Substitutions in an antibody Fv against a YcfA family protein

The target, a YcfA family protein from Actinomycetota: MGTKTSFPALKPAQLMAVLQREPLAYEIVRQRGSHRRLRSRNGHPDIGFSFHGGITLPPGLVRKVLVGDVGLSEDVARSLL

The starting Fv: VH: QVQLLESGAVLARPGTSVKISCKASGFIFILYLIHWVKQRPGQGLEWIGGNLAEYGKTMYDPKFQGRVTITADTSTSTVFMELSSLRSEDTAVYYCARQDRYGLGYWGQGTLVTVSS VL: DIQMTQSPSSLSASVGDRVTITCKASQDIYDYLSWYQQKPEKAPKSLIYYADNLADGVPSRFSGSGSGTDYTLTISSLQPEDFATYYCLQDDSLQVTFGGGTKVEIK

Computed backbone of the complex, before any changes:
Amino acid sequence: MGTKTSFPALKPAQLMAVLQREPLAYEIVRQRGSHRRLRSRNGHPDIGFSFHGGITLPPGLVRKVLVGDVGLSEDVARSLL
Amino acid sequence: QVQLLESGAVLARPGTSVKISCKASGFIFILYLIHWVKQRPGQGLEWIGGNLAEYGKTMYDPKFQGRVTITADTSTSTVFMELSSLRSEDTAVYYCARQDRYGLGYWGQGTLVTVSS
Amino acid sequence: DIQMTQSPSSLSASVGDRVTITCKASQDIYDYLSWYQQKPEKAPKSLIYYADNLADGVPSRFSGSGSGTDYTLTISSLQPEDFATYYCLQDDSLQVTFGGGTKVEIK
Repeated sequence: MGTKTSFPALKPAQLMAVLQREPLAYEIVRQRGSHRRLRSRNGHPDIGFSFHGGITLPPGLVRKVLVGDVGLSEDVARSLL
Repeated sequence: QVQLLESGAVLARPGTSVKISCKASGFIFILYLIHWVKQRPGQGLEWIGGNLAEYGKTMYDPKFQGRVTITADTSTSTVFMELSSLRSEDTAVYYCARQDRYGLGYWGQGTLVTVSS
Repeated sequence: DIQMTQSPSSLSASVGDRVTITCKASQDIYDYLSWYQQKPEKAPKSLIYYADNLADGVPSRFSGSGSGTDYTLTISSLQPEDFATYYCLQDDSLQVTFGGGTKVEIK
């Protein structure tokens, strides 16, 4: 296996847009301060999202959300970006 | 362009099994919950269960649990429903439908299963 | 387990009539209510989603309303192509539930 396949850096609003559009279709179901609880209308696992503002999320954190929290394979996660 | 194409009509005897298919195209199959819906002649729509293939997740209405098996083949983008121990009340049209944020916007054409002695 | 009670089960109407169909949920479903039209030998077709949004290509004579447990589909001026069976669906739960259906027949 060669090098790890990279993910893009994204702003929080960009990653939220990916989560909220098809096929993931997440909605905010609870918010306490900056912490949001997301539930998918399409049955993807509930996740947290605590990122706000304009600070760009590094590639590793984008990957952690899509692959780690949502549970997507890397190729599937990249296909949504 | 989103399409759900179901397998052809089946004539079956009581006590046997049937397996029908729903082939998806035009969307990322494994990321959508695909439902199966039953409709007896002249009757309403009835949810059977669903499958979300990315996670191997399958759900069933309790009244069908034990007789229905829903599976998926990701290489062919196809979801299957197998119904065992067929009875006359299983005579129905069986639809597959795709869940999205708008509900069930895309439906297969339906598969007629006829159970007769 | 969310139960949907749809009424009436059937009705007779003339072209041009205003038609109203209701669905009641056994609990709050937070506007996750959609409406479908089905003609004989055909799959259901989406009309309304999220209680009051028209699906693409659906004529403006169709409208949805309601909240909480009580939801309504209205056809403001019935057309010949509207004679069909109508179903509501809740998808607040992924174990979705249909109403019993309303057959709209020509008078």

The site centred on a target loop running from Arg41 to Pro45. It was flanked by Glu22, Pro23 and Glu27, and by a largely nonpolar stretch including Val70, Gly71, Leu72, Val76 and Leu80. Binder residues are marked HC (heavy chain) or LC (light chain) and numbered sequentially along each chain; unmarked residues belong to the target. All structures and binding changes described here were predicted by computation, not observed in experiments.

Round 1. With HC L33I/LC S93T, the predicted affinity for the target rose. HC Leu33 had only grazed Asn42, whereas isoleucine, which branches closer to the backbone, settled against it. LC position 93 made no lasting contact before or after. HC Gln99 and the LC Asp91 backbone gained hydrogen bonds to Arg41, while the HC Arg101 backbone lost one. A closer fit at Asn42 may have helped, but neither substitution was tested alone. Both were kept in the working design.

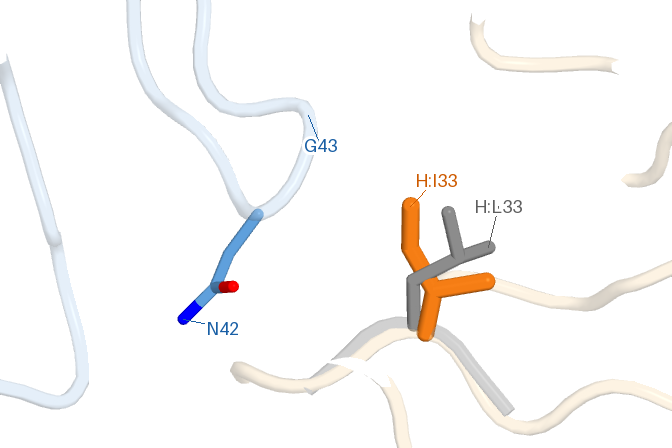
HC L33I beside Asn42 and Gly43, with the old side chain in gray, the new one in orange and target residues in blue. These views use one predicted model apiece and draw its polar contacts as dashes; the discussion ignores those that don't recur across predictions.

Round 2. As far as predicted binding went, LC D92W was strongly detrimental. LC Asp92 had merely brushed Arg41. Tryptophan lay against Arg39 and hydrogen-bonded to it through its own backbone, while a backbone bond to Arg41 shifted from LC Asp91 to HC Arg101. The new contacts may not have made up for losing a negative charge near two arginines. The aspartate stayed.

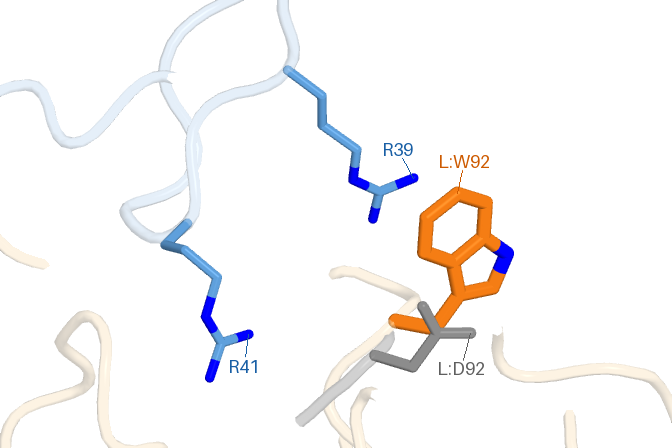
LC D92W with Arg39 and Arg41.

Round 3. The predicted affinity of HC Y102K/LC D92L was severely compromised. HC position 102 had no steady hold on the target as tyrosine or lysine, and LC Leu92 skimmed Arg41 much as aspartate had. The contacts did not explain the loss, although both substitutions made the binder more positive near an arginine-bearing surface. The pair was discarded.

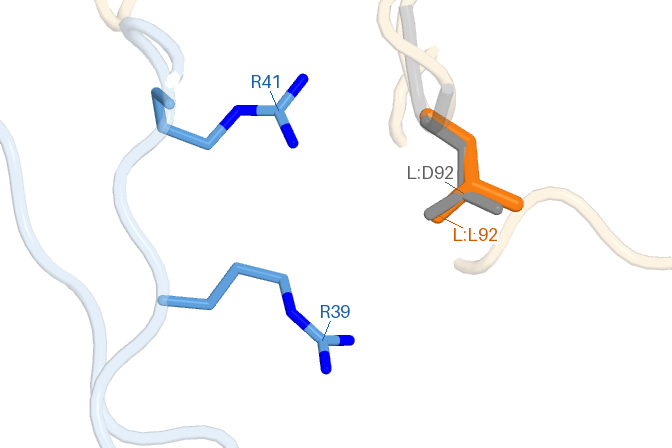
LC D92L with Arg39 and Arg41.

Round 4. With LC D92V, the computed affinity fell sharply. Valine kept the same marginal contact with Arg41. Three uncharged residues of differing size had now fared badly here, two of them on their own, which suggested that the charge of LC Asp92, or its influence on the loop's shape, mattered more than direct contact. The working design was unchanged.

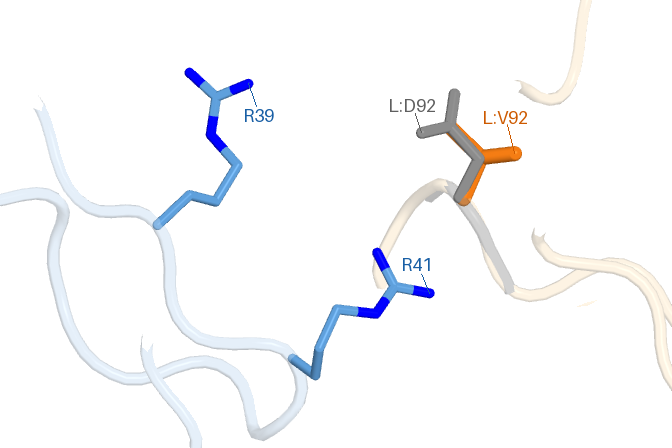
LC D92V with Arg39 and Arg41.

Round 5. For modelled binding, HC L31H/HC I33H was highly detrimental. HC Leu31 had nestled among Pro23, His44, Val76 and Leu80, its backbone hydrogen-bonded to His44, and HC Ile33 had rested on Asn42. The variant could not be placed reliably on the target, so its contacts were unknown. Polar rings may have been a poor replacement for aliphatic side chains at either position. Neither was kept.

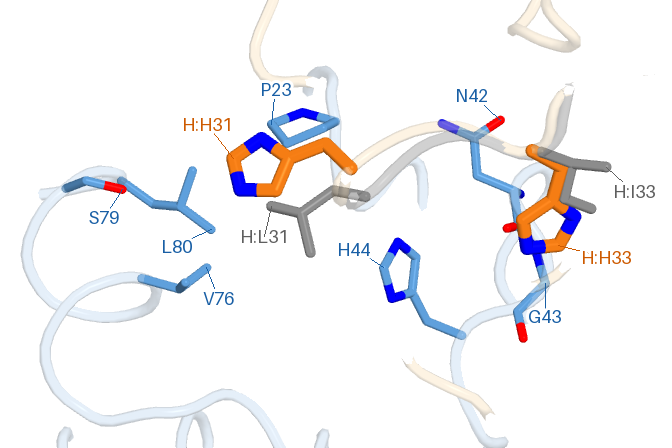
HC L31H/HC I33H laid onto the earlier design's pose, with Pro23, Asn42, His44, Val76 and Leu80.

Round 6. Predicted affinity was badly compromised for HC Y55F/LC Y32F. HC Tyr55 had hydrogen-bonded to His44 and the Val70 backbone while lying against His44, Pro45 and Gly71. LC Tyr32 had bonded to Glu27 and leaned on Arg41. Phenylalanine retains the ring but lacks the hydroxyl, and no dependable binding arrangement emerged. At least one of these polar groups probably mattered, and both tyrosines remained.

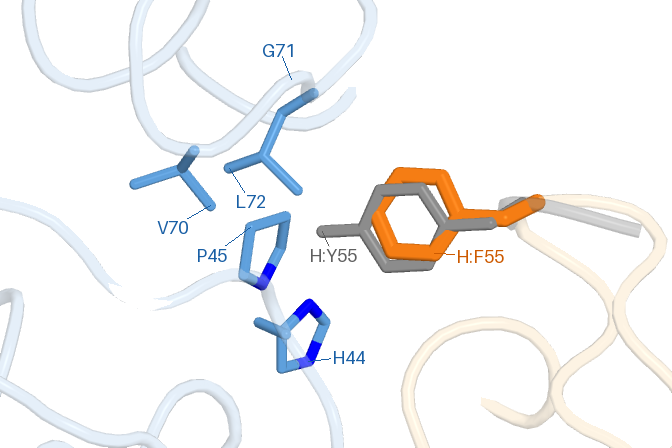
HC Y55F with His44, Pro45, Val70 and Gly71.

Round 7. With HC A53P/LC V96L, the expected affinity dropped. Neither position engaged the target consistently before or after, and HC Lys57 even gained a hydrogen bond to the Gly43 backbone. The cause was not evident from the contacts; proline might have constrained its loop, or leucine crowded its neighbours. The pair was set aside.

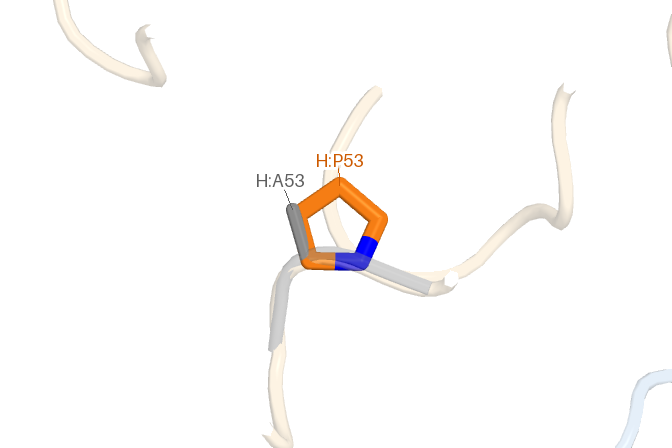
HC A53P, with no target residue close enough to be drawn.

Round 8. In terms of predicted binding, HC Y55H/LC D91V was beneficial. HC His55 kept the hydrogen bond to His44 and the fit against His44, Pro45 and Gly71, giving up the bond to Val70. LC Val91 retained the backbone bond to Arg41 but could not form aspartate's salt bridge. HC Leu52 now met His44, and HC Lys57 and HC Arg101 bonded to the backbones of Gly43 and Tyr26, respectively. HC Arg101 lost its salt bridge to Glu22, and HC Tyr32 its contact with Asn42. The shorter ring may have let its loop sit closer, though this round could not separate the substitutions. Both entered the working design.

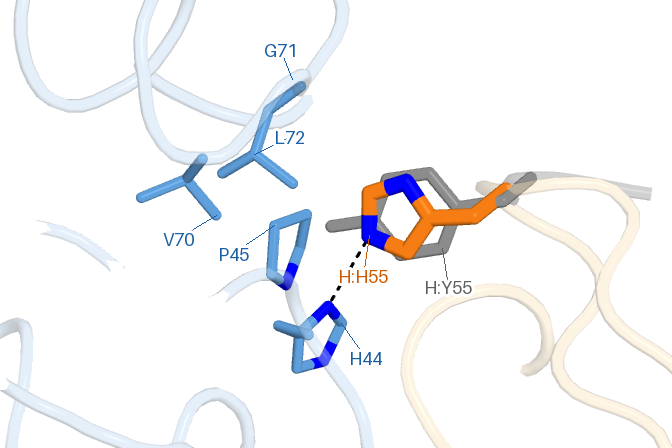
HC Y55H with His44, Pro45, Val70 and Gly71.

Round 9. For LC D92V in this new background, computed affinity was compromised. LC Asp92 had by now no persistent target contact. Valine added a backbone hydrogen bond to Arg41, HC Arg101 gained a salt bridge to Glu27, and LC Leu94 reached Gly43. A loss despite these additions again pointed to a longer-range or structural role for the aspartate, which was retained.

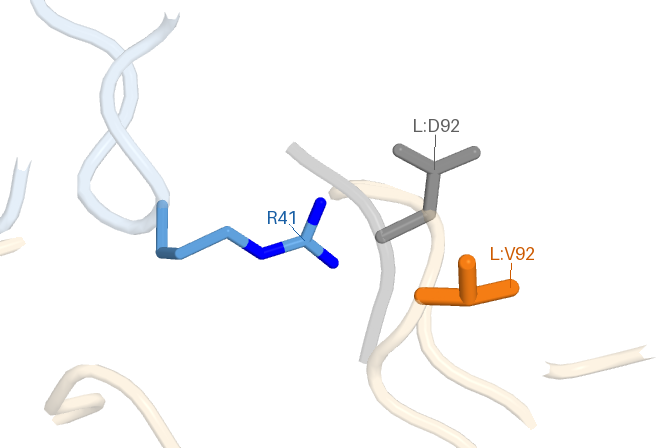
LC D92V with Arg41.

Round 10. With HC D100S, the predicted affinity stayed about where it was. HC Asp100 had sat near the like-charged Glu22. Serine removed that pairing but only lightly touched Glu22, Arg41 and Asn42, while HC Tyr32 regained contact with Asn42. Any repulsion had apparently cost little, and the substitution was not adopted.

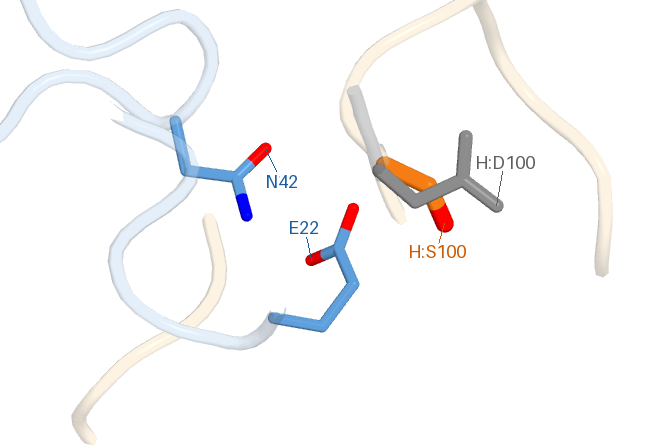
HC D100S with Glu22 and Asn42.

Round 11. As far as modelled binding went, HC E54W/LC Y32G was very detrimental. HC Glu54 had lain against Leu72 and bonded to the Ser73 backbone, while LC Tyr32 had engaged Glu27 and Arg41. The variant's position on the target was too uncertain to interpret. Added bulk at the first position, the missing side chain at the second, or both could have been responsible. The pair was dropped.

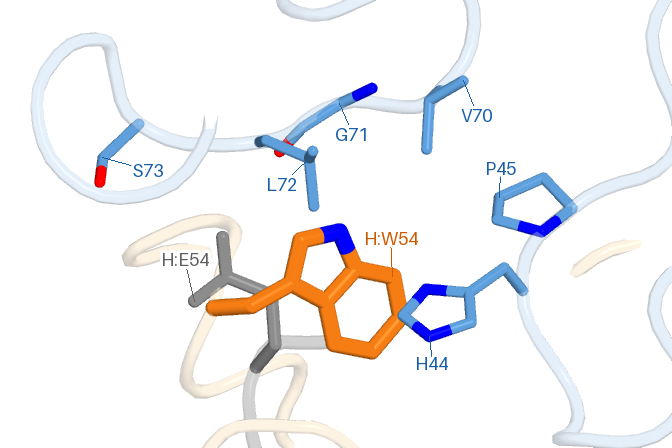
HC E54W with Gly71, Leu72, Ser73 and nearby target residues.

Round 12. The expected affinity of HC L31F/HC I33Y was heavily compromised. Aromatic rings replaced the leucine in the patch around Pro23 and Val76 and the isoleucine on Asn42, and no trustworthy complex resulted. Together with round 5, this suggested that at least one position had little room for a ring, polar or not. HC Leu31 and HC Ile33 stayed.

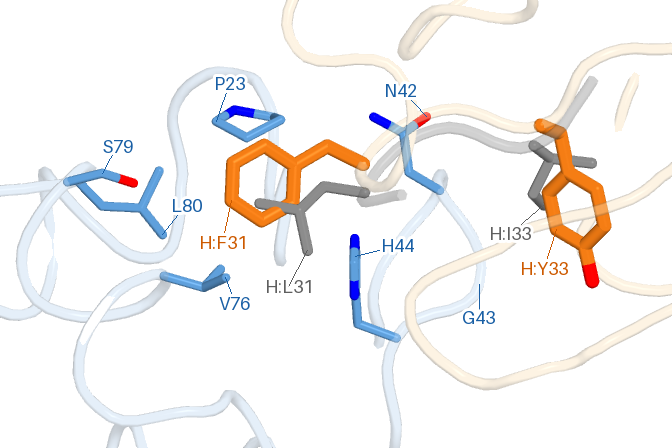
HC L31F/HC I33Y with Pro23, Asn42, His44, Val76 and Leu80.

Round 13. With HC H55Y, the predicted affinity fell. Tyrosine recovered the bond to the Val70 backbone and kept its contacts with His44 and Pro45, but no longer rested on Gly71. HC Leu52 lost its contact with His44, and HC Glu54 its bond to Ser73. This reversal isolated one half of round 8 and favored histidine, perhaps because the longer tyrosine displaced its neighbours. HC His55 was kept.

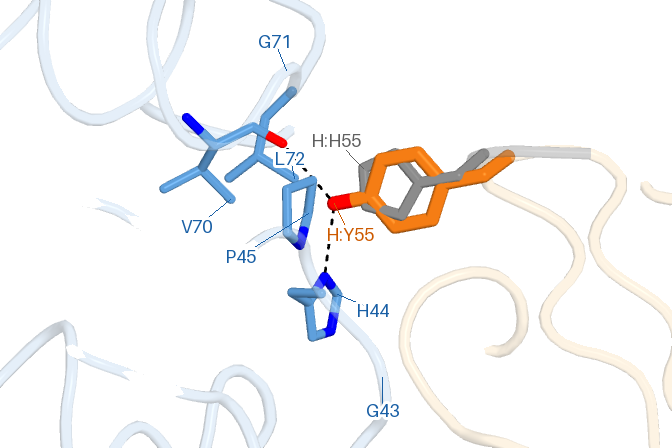
HC H55Y with His44, Pro45, Val70 and Gly71.

Round 14. For computed binding, HC E54N was beneficial. Glutamate's contacts with Leu72 and the Ser73 backbone gave way to a hydrogen bond to the Gly71 backbone. Asparagine is shorter and neutral, and unlike glutamate it can donate a hydrogen bond to a carbonyl, which plausibly suited this stretch of exposed backbone. It joined the working design.

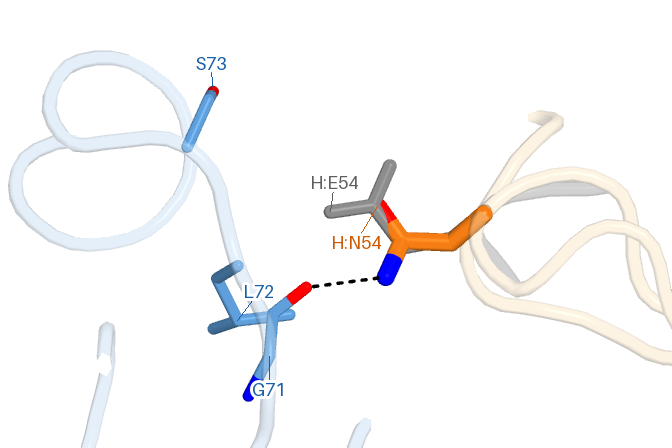
HC E54N with Gly71, Leu72 and Ser73.

Round 15. Predicted affinity was compromised for HC I33T/LC Y32N. HC Thr33 traded isoleucine's packing on Asn42 for a hydrogen bond to that residue's backbone. LC Asn32 bonded to Arg41 but lost tyrosine's bond to Glu27 and its packing against both residues. LC Tyr50 came against Arg41, yet HC Arg101 lost contact with Ala25 and Tyr26, and LC Val91 lost its bond to Arg41. The smaller polar side chains seemed not to repay the lost packing, and neither was carried forward.

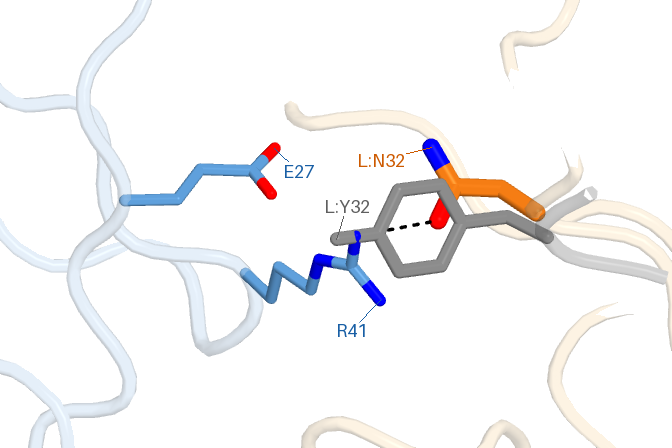
LC Y32N with Glu27 and Arg41.

Round 16. With HC L31V, the modelled affinity declined. Valine kept the contacts with Pro23 and His44, including the backbone hydrogen bond, but no longer reached Val76 or Leu80. HC Ile28 picked up Val76, while HC Tyr32 stopped resting against Glu22. Leucine's extra length was probably needed to fill the nonpolar patch, and it was retained.

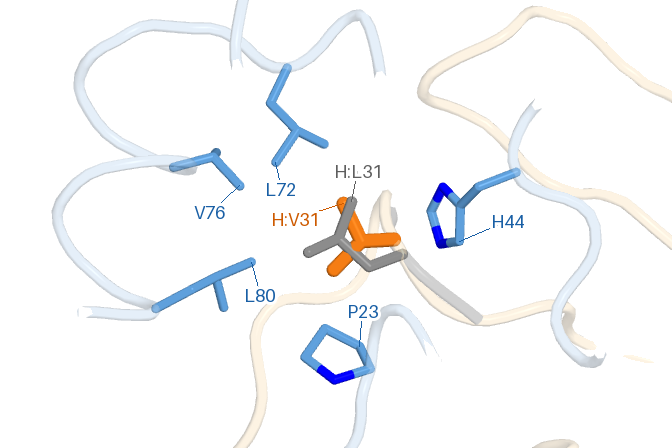
HC L31V with Pro23, His44, Val76 and Leu80.

The best design overall came from round 14 and carried HC L33I/HC E54N/HC Y55H/LC D91V/LC S93T. It was predicted to bind far better than the starting Fv, with a confidently modelled interface.

The final Fv: VH: QVQLLESGAVLARPGTSVKISCKASGFIFILYIIHWVKQRPGQGLEWIGGNLANHGKTMYDPKFQGRVTITADTSTSTVFMELSSLRSEDTAVYYCARQDRYGLGYWGQGTLVTVSS VL: DIQMTQSPSSLSASVGDRVTITCKASQDIYDYLSWYQQKPEKAPKSLIYYADNLADGVPSRFSGSGSGTDYTLTISSLQPEDFATYYCLQVDTLQVTFGGGTKVEIK

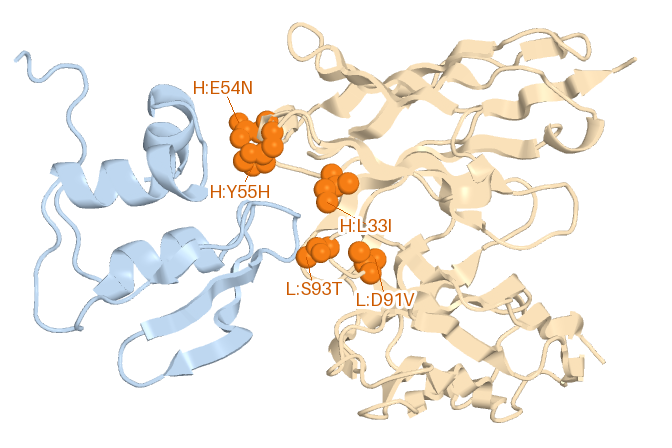
The whole final complex, with the target in pale blue, the binder in pale orange and side chains that differ from the start as orange spheres.

Against this target, the predictions favored a close fit around the loop from Arg41 to Pro45, with hydrogen bonds to exposed backbone. HC position 31 wanted an aliphatic side chain long enough to span Pro23, His44, Val76 and Leu80. HC position 55 did best with a compact, hydrogen-bonding ring against His44, and HC position 54 with a short neutral amide near Gly71. Isoleucine at HC position 33 and tyrosine at LC position 32 were favored, though only in paired substitutions. HC Tyr32 and HC Arg101, never varied, held the region around Glu22, and the latter joined HC Gln99 and LC Val91 around Arg41.

Charge had to be judged position by position: aspartate was dispensable at LC position 91 and HC position 100, but favored at LC position 92 despite scant contact. The predictions argued against making that residue hydrophobic, shortening HC Leu31, placing rings at both HC positions 31 and 33, or removing hydrogen-bonding groups from HC position 55 and LC position 32 together.